Q: The target is a bacterial GCN5-related N-acetyltransferase, with this sequence: MNITLSFELKNIDWIKVAEIFEKAPLGTREPEKLSRAAANSELVCFAKDGNEFIGFARAISDGEFQAAIYDLCILPEYQSHGLGKKMMTAMMEKLGAVNVILYAVPGKEGFYKKFGFTPMLTAMGCFKDEAGMIERGYLEG

The starting design is a 94-residue minibinder: SEIEEKIEKLAELIEKFPETKEEFEEVAEIIRAYESAKKFALTVLDVMIKRVEDKLEESDDEEEVEEFILEMLEDTEGDLVLQAMGNGPLFLRR

Here is the predicted structure of the unmutated complex.
């Protein structure tokens, strides 16, 4: 196991990256749409074992004021090795002095304090799948 | 269930390391919340079980083994929680 992190959008096998989402399982991502989303993100993070893509995350950011972290995912076989912490730590370092938000897992808000987050008291969301987000605990029902 | 059977197997492997118990129960709670994603949950448990089995075979230093298991459990919690941000299956409601 030779795990490295990469932050470059060069030589990316987007079919393999989309497979990570399927297996994680975070749902289906069309490879071309995922590629475009990554290209429009200020920061991408790939975890690789040798040349194989095994983890992904991204941040939407203006590079100046605001950022939001999305889509962190890890192949199931690479769970339990602290890769999520490594990816998050590296992303927070590279984002620097901008404001950063994320969708904390309901009931695990305190977990994110180790990365410098404080639970937000006020946020409003307009989600395409409002009913699903209410069901998953991210929106007030 | 198959998930509960593997959770019980892991619990038996680590039962003599009492400092790991609280973190293990936290991780088990998170894994149980992945019930709608059974294949994923079973894979993660298999990885954990294998890592613990290998460590137990490799070392008879109880303090070293306990520290390894605790670190692995903390790493697993982090990996599971961080990837579930906004996109995971319905599982961690209060």
């Amino acid at each position: 196991m030779n795990i490295t992190l990469s932050f470059e959008l060069k030589n990316i096998d987007w079919i393999k990256v989309a497979e990570i989402f399927e297996k994680a399982p975070l749902g289906t991502r069309e490879p071309e749409k995922l590629s475009r989303a990554a290209a429009n993100s200020e920061l991408v993070c790939f975890a690789k074992d040798g040349n194989e893509f095994i983890g992904f995350a991204r941040a939407i950011s203006d590079g100046e004021f605001q950022a939001a972290i999305y889509d962190l995912c890890i192949l199931p076989e690479y769970q339990s090795h602290g890769l999520g912490k490594k990816m998050m730590t590296a992303m927070m370092e590279k984002l620097g002095a901008v404001n950063v938000i994320l969708y904390a897992v309901p009931g695990k808000e305190g977990f994110y304090k180790k990365f410098g987050f404080t639970p937000m008291l006020t946020a409003m969301g307009c989600f395409k799948d409002e009913a699903g987000m209410i069901e998953r605990g991210y929106l007030e029902g | 269930s198959e998930i509960e059977e593997k959770i019980e197997k892991l619990a038996e492997l680590i039962e003599k390391f009492p400092e790991t118990k609280e973190e293990f129960e936290e991780v088990a709670e998170i894994i149980r919340a992945y019930e709608s994603a059974k294949k994923f949950a079973l894979t993660v448990l298999d990885v954990m079980i294998k890592r613990v089995e290998d460590k137990l075979e490799e070392s008879d230093d109880e303090e070293e083994v306990e520290e390894f298991i605790l670190e692995m459990l903390e790493d697993t919690e982090g990996d599971l929680v961080l990837q579930a941000m906004g996109n995971g299956p319905l599982f961690l409601r209060r």

All structures and binding effects here are computed, not measured.

What does Asp79Asn/Leu80Lys/Met85Trp do? In the binder's fourth helix, Asp79 hydrogen-bonds to the target backbone from Ser80 to Gly84, and Leu80 grazes target Gln79. Loop residue Met85 lies against target Met88, Leu102 and Tyr112.

A: The calculation strongly disfavors it and finds no reliable pose. Backbone NH groups suit a carboxylate, so Asn may fit less well, and Trp may be too bulky. The effects cannot be separated.

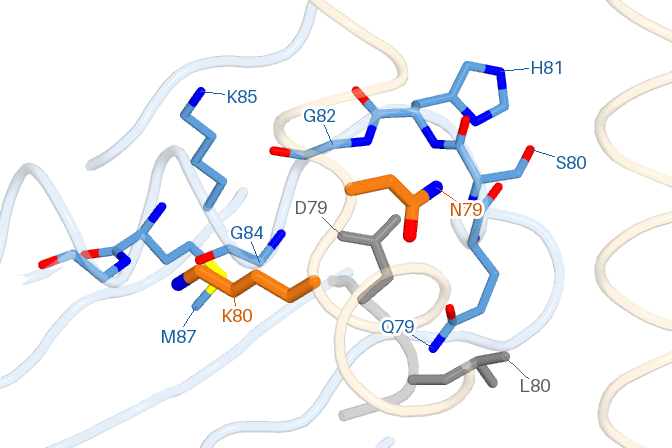
Asp79Asn and Leu80Lys near target Gln79 to Gly82 and Gly84, with old side chains gray, new ones orange and target residues blue. Only one of the repeated predictions is pictured each time, with dashes for its possible hydrogen bonds; the description keeps to bonds found in a majority of the models.

Q: And Val47His/Asp75Ser/Glu77Phe? Val47, in helix 3, touches target Glu77. In helix 4, Asp75 meets target His81 and Gly82, and the binder's Glu77 brushes target Phe111.

A: This is a much poorer predicted binder than the start, with an uncertain placement. Losing two acidic side chains may matter, but no contacts are available to show it.

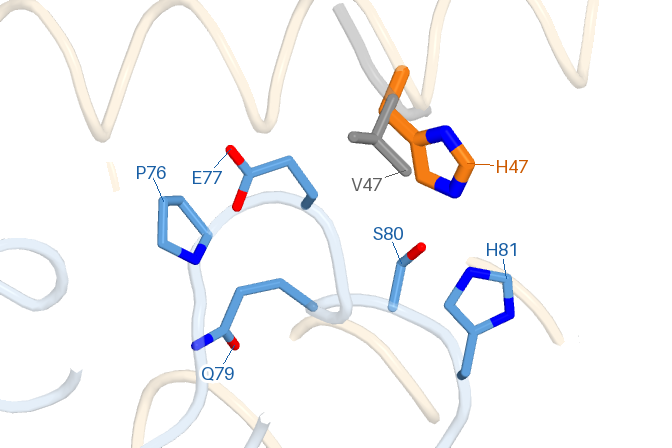
Val47His near target Pro76, Glu77 and Gln79.

Q: What about Glu26Asp/Phe40Leu/Leu82Arg? Glu26, in helix 2, forms a salt bridge with target Lys108. Phe40, in helix 3, covers target Ala24, Pro25, Pro76 and Gln79. Leu82, in helix 4, sits among target Leu72, Gly84, Met88, Phe111, Tyr112 and Phe115.

A: It is far inferior by the score, and no dependable complex emerges. Putting a charge in Leu82's hydrophobic pocket is a plausible cause.

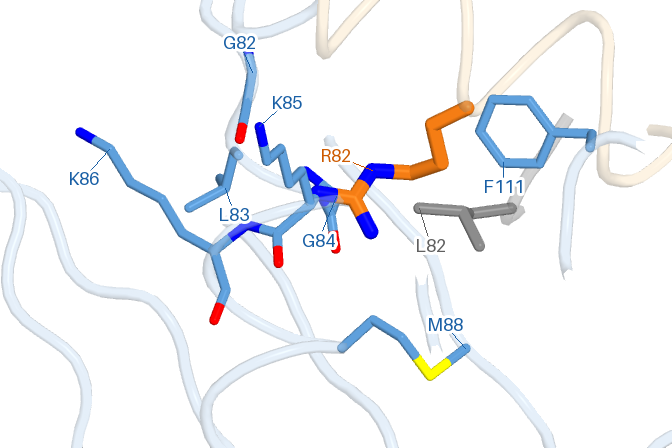
Leu82Arg near target Gly84, Met88 and Phe111.

Q: How does Glu26Tyr/Thr76Leu/Arg94Ile fare? Besides Glu26's salt bridge, Thr76 rests on target Ser80, and terminal Arg94 skims target Gly107.

A: Predicted affinity is about unchanged, so the starting design stays. Tyr26 hydrogen-bonds to target Lys108, Leu76 adds target Gln79, and Ile94 reaches target Val105 and Lys108. Binder Ile30 and Leu92 lose their contacts with that same pair, so gains and losses may cancel.

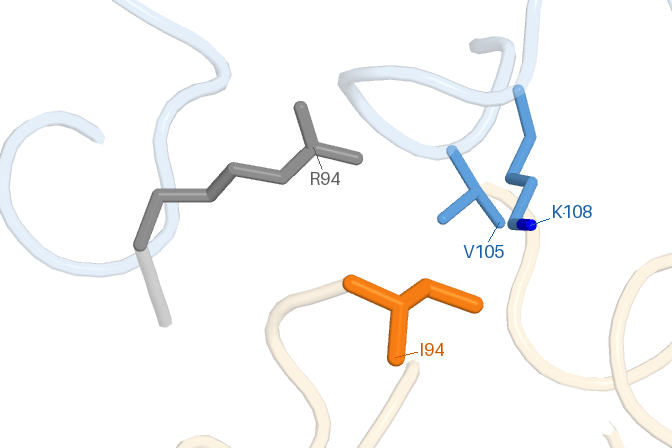
Arg94Ile beside target Val105 and Lys108.

Q: What of Leu90Ile/Arg93Lys, in the binder's tail? Leu90 hardly reaches target Arg136, while Arg93 hydrogen-bonds to the backbone of target Ile134 and touches Gly137.

A: The pair is expected to enhance affinity, and both changes carry forward. Ile90 settles against target Glu135 and Arg136, while Lys93 has no lasting partner. Binder Gly86 gains a backbone hydrogen bond with target Tyr103, and binder Glu77 leans on target Phe111. A better-seated loop may outweigh the lost bond.

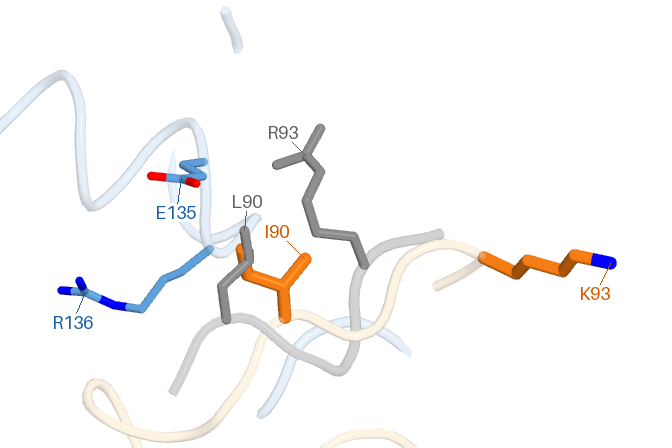
Arg93Lys and Leu90Ile, with target Glu135 and Arg136.

Q: What happens with Leu80Glu/Leu82Ala? Leu80 only grazes target Gln79, and Leu82 occupies the hydrophobic pocket.

A: Predicted binding falls far below the best design so far, with no trustworthy pose. Ala probably leaves the pocket underfilled, though Glu80 may also contribute.

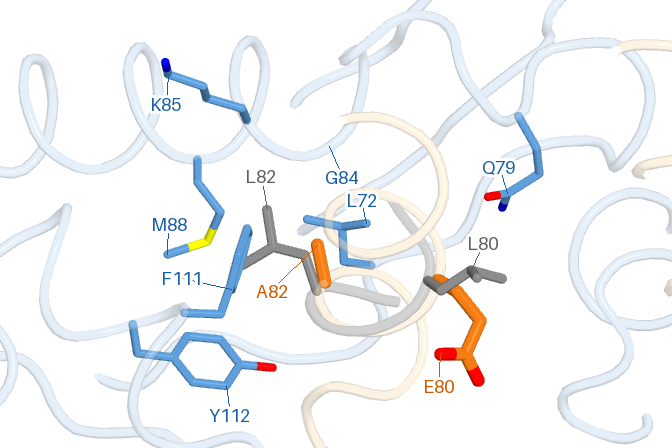
Leu82Ala and Leu80Glu near target Leu72, Gln79, Met88 and Phe111.

Q: And Glu22Asp/Ile90Lys? Glu22, in helix 2, has no regular target contact, and Ile90 lies on target Glu135 and Arg136.

A: This variant is inferior by the score. Lys90 keeps both neighbors and Asp22 stays off the target, but Gly86's bond to target Tyr103 disappears. The loop may shift, though neither change is clearly responsible.

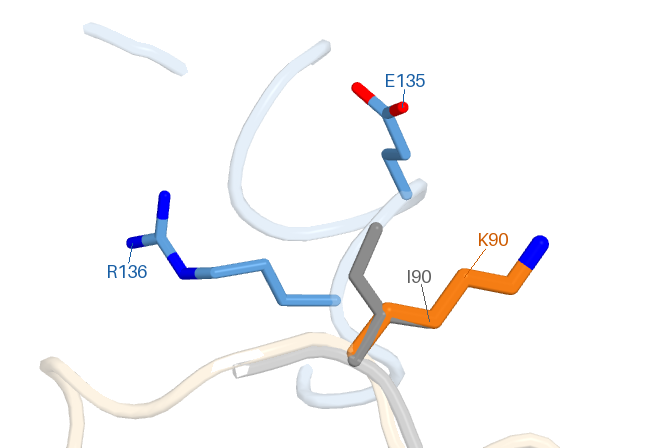
Ile90Lys beside target Glu135 and Arg136.

Q: What about Ile30Leu/Arg51Ala? Ile30, in helix 2, touches target Lys108. Arg51, in helix 3, hydrogen-bonds to the backbone of target Ser80 and lies against His81.

A: Together they are expected to reduce affinity. Leu30 scarcely reaches target Lys108, Ala51 loses the target, and Gly86's bond to target Tyr103 goes. Binder Thr76 gains a hydrogen bond to target Ser80, apparently too little to replace the longer reach of Arg.

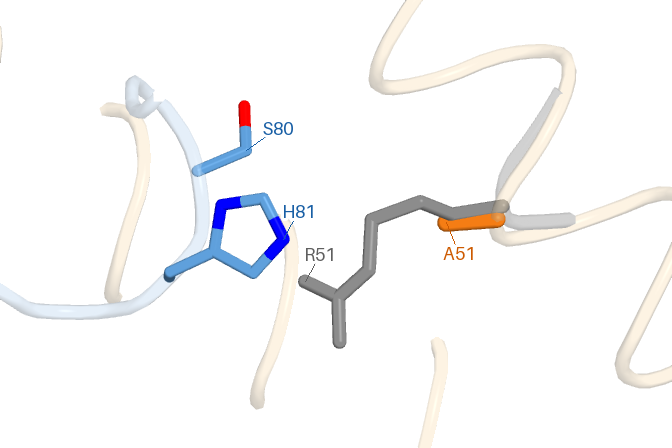
Arg51Ala near target Ser80 and His81.

Q: How about Ala11Gly/Ile90Lys/Phe91Tyr? Ala11, in helix 1, is off the interface. Ile90 still meets target Glu135 and Arg136, and Phe91 lies on target Val105 and Lys108.

A: The calculation favors it, making it the best design so far. Gly11 makes no steady contact, Lys90 brushes target Arg136, and Tyr91 brushes target Pro25. These light contacts do not explain the gain. Lys90 also appears in a disfavored variant, so its context may matter.

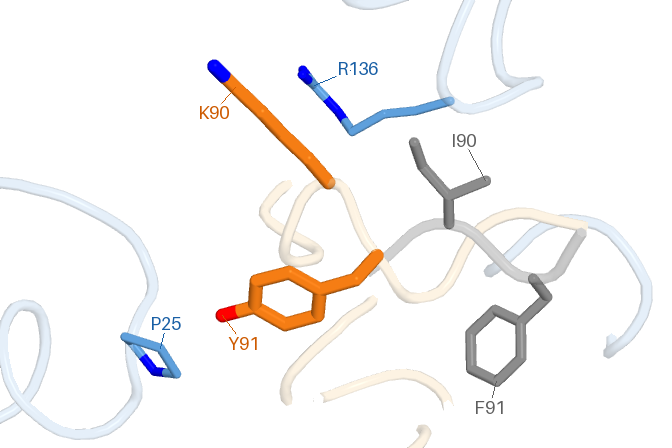
Phe91Tyr and Ile90Lys, with target Pro25 and Arg136.

Q: What does Thr20Val/Ile30Met do? Both are in helix 2, where Thr20 has no steady target partner and Ile30 touches target Lys108.

A: The result is a better predicted binder, and both changes are kept. Val20 stays off the target and Met30 retains target Lys108, which gains a salt bridge from binder Glu77. Binder Gln83 and Met85 add target Leu26 and Tyr103, respectively. Flexible Met may accommodate the lysine better, though Val20 could also help.

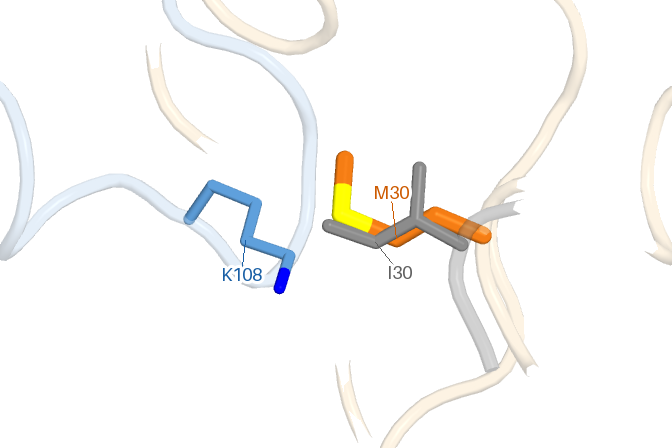
Ile30Met beside target Lys108.

Q: And Asp75Thr/Gln83Phe, in helix 4? Asp75 meets target His81 and Gly82. Gln83 hydrogen-bonds to target Gln79 and the backbone of Ala24 and Ile74, and touches Leu26 and Leu72.

A: A large loss of affinity is predicted, and the pose is unresolved. A phenyl ring cannot replace the amide's hydrogen bonds, a likely cost alongside any from Thr75.

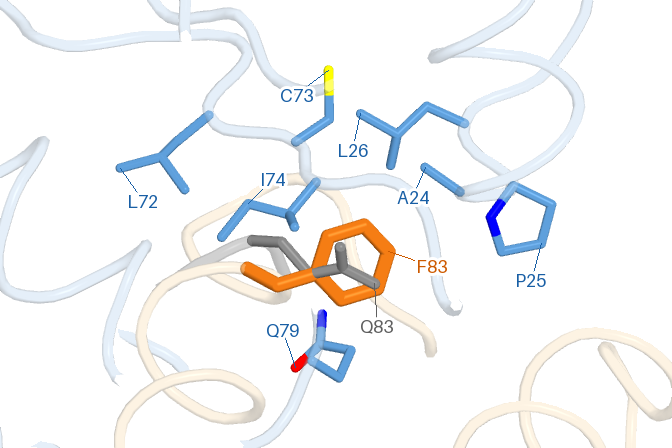
Gln83Phe near target Ala24, Leu72, Ile74 and Gln79.

Q: What about Phe40Tyr/Gly78Asn? Phe40 covers target Ala24, Pro25, Pro76 and Gln79, while Gly78, in helix 4, just reaches target Phe111.

A: By the score, it is far inferior. Tyr40 hydrogen-bonds to target Gln79, and Asn78 touches target Phe111 and hydrogen-bonds to Lys114. However, binder Asp79 loses its bonds to the backbone of target His81 and Gly82, and Met30 leaves target Lys108. The added bulk may nudge helix 4 out of position.

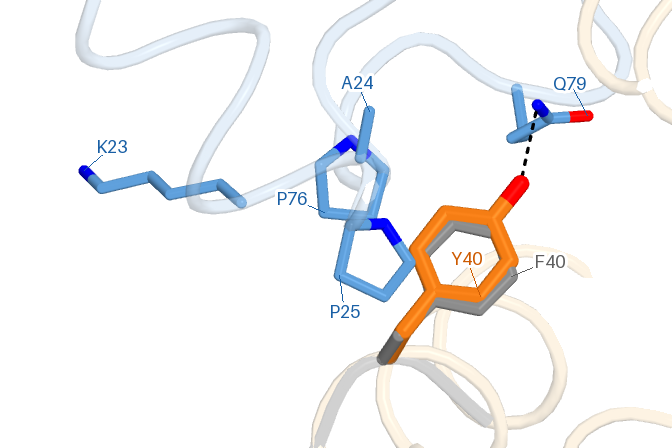
Phe40Tyr among target Ala24, Pro25, Pro76 and Gln79.

Q: How does Met30Tyr/Asp75Glu fare? Met30 rests on target Lys108, and Asp75 on target His81 and Gly82.

A: It is heavily disfavored by the calculation. Both new residues keep those partners, but binder Arg51 loses hydrogen bonds to target Ser80 and His81, and Tyr91 loses a contact with target Val105. The longer Glu might disturb Arg51, though Tyr30 cannot be excluded.

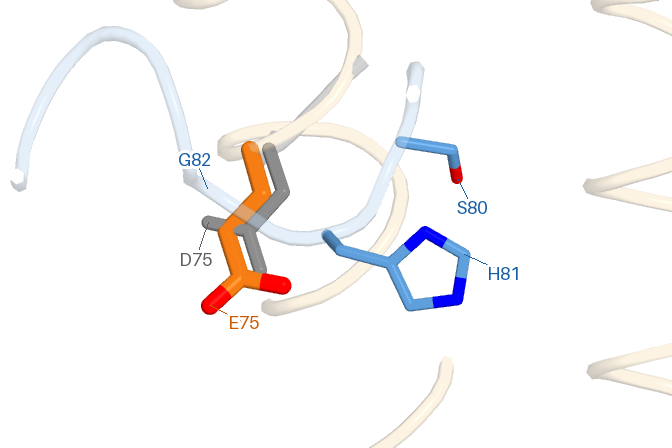
Asp75Glu beside target Ser80, His81 and Gly82.

Q: And Asp75Glu/Leu80Val/Ala84Leu? Along helix 4, Asp75 meets target His81 and Gly82, Leu80 grazes target Gln79, and Ala84 lightly touches target Val105 and Tyr138.

A: This is a far poorer predicted binder, without a convincing pose. Glu75 is again a suspect, while branched Val may weaken the helix and Leu84 may lack room.

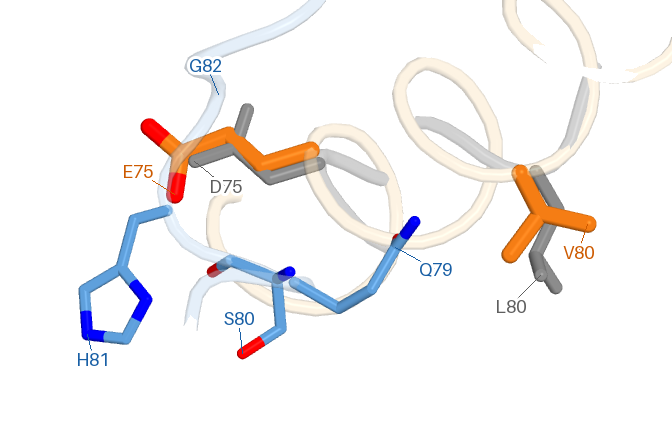
Asp75Glu and Leu80Val near target Gln79 to Gly82.

Q: What of Leu82Pro/Lys90Val? Leu82 fills the hydrophobic pocket, and Lys90 leans on target Arg136.

A: The pair is expected to reduce affinity sharply. Pro82 keeps target Leu72, Met88 and Phe111 but loses Gly84, Tyr112 and Phe115. Val90 has no steady partner, and binder Glu77's salt bridge breaks. Proline probably underfills the pocket and may distort the helix.

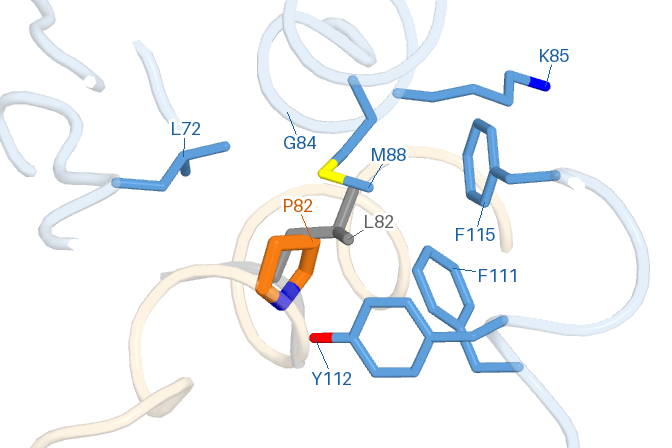
Leu82Pro among target Leu72, Met88, Phe111, Tyr112 and Phe115.

Q: And Val47Phe/Asp75Glu/Met85Phe? Val47 touches target Glu77, Asp75 meets target His81 and Gly82, and Met85 nestles among target Met88, Leu102, Tyr103 and Tyr112.

A: The calculation strongly disfavors it and cannot place it reliably. Like Trp, a rigid Phe may fit poorly where Met can bend, but the other two changes cloud that reading.

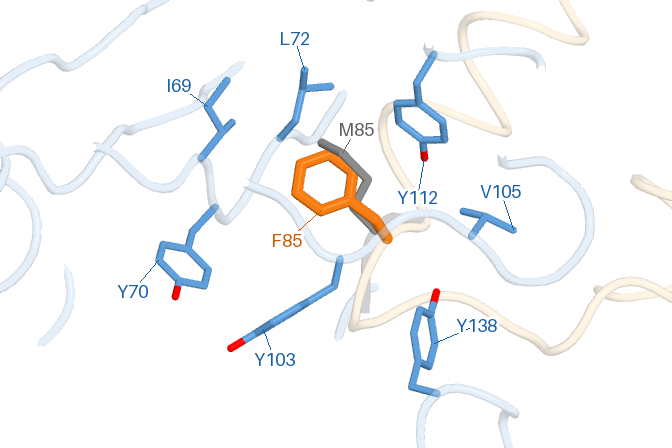
Met85Phe near target Ile69, Tyr103 and Tyr112.

Q: Which design is best overall?

A: The one carrying Ala11Gly/Thr20Val/Ile30Met/Leu90Lys/Phe91Tyr/Arg93Lys. It is a far better predicted binder than the start, with a confidently modelled interface. Its sequence is: SEIEEKIEKLGELIEKFPEVKEEFEEVAEMIRAYESAKKFALTVLDVMIKRVEDKLEESDDEEEVEEFILEMLEDTEGDLVLQAMGNGPKYLKR

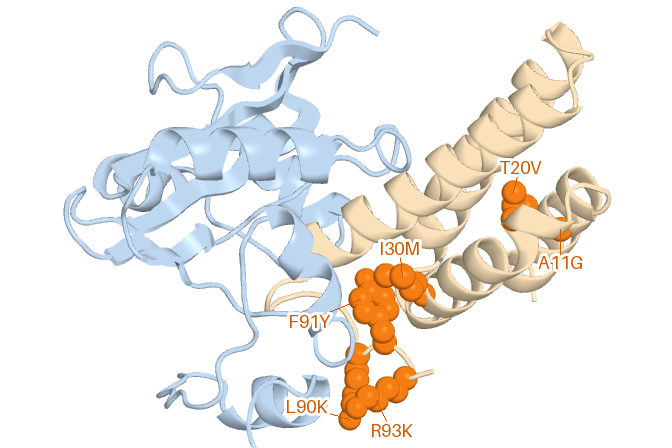
The final complex, with the target pale blue, the binder pale orange and side chains that differ from the start as orange spheres.

Q: What does this target want from a binder?

A: The predictions favor keeping the core in and just after helix 4. That means a carboxylate at binder position 79 for the target backbone from Ser80 to Gly84, Leu82 and flexible Met85 for the hydrophobic pocket, and Gln83's amide for backbone hydrogen bonds. Around these, they favor Phe40 over target Pro25 and Pro76, Arg51 and short Asp75 beside target His81, and Glu26, Met30 and Glu77 around target Lys108. The tail tolerates more change.

They argue against charged, small or helix-breaking residues at 82, aromatic rings at 83 or 85, replacing Asp75, and new contacts that cost Asp79 its backbone bonds. Because the changes all come in groups, these preferences for single positions remain inferences.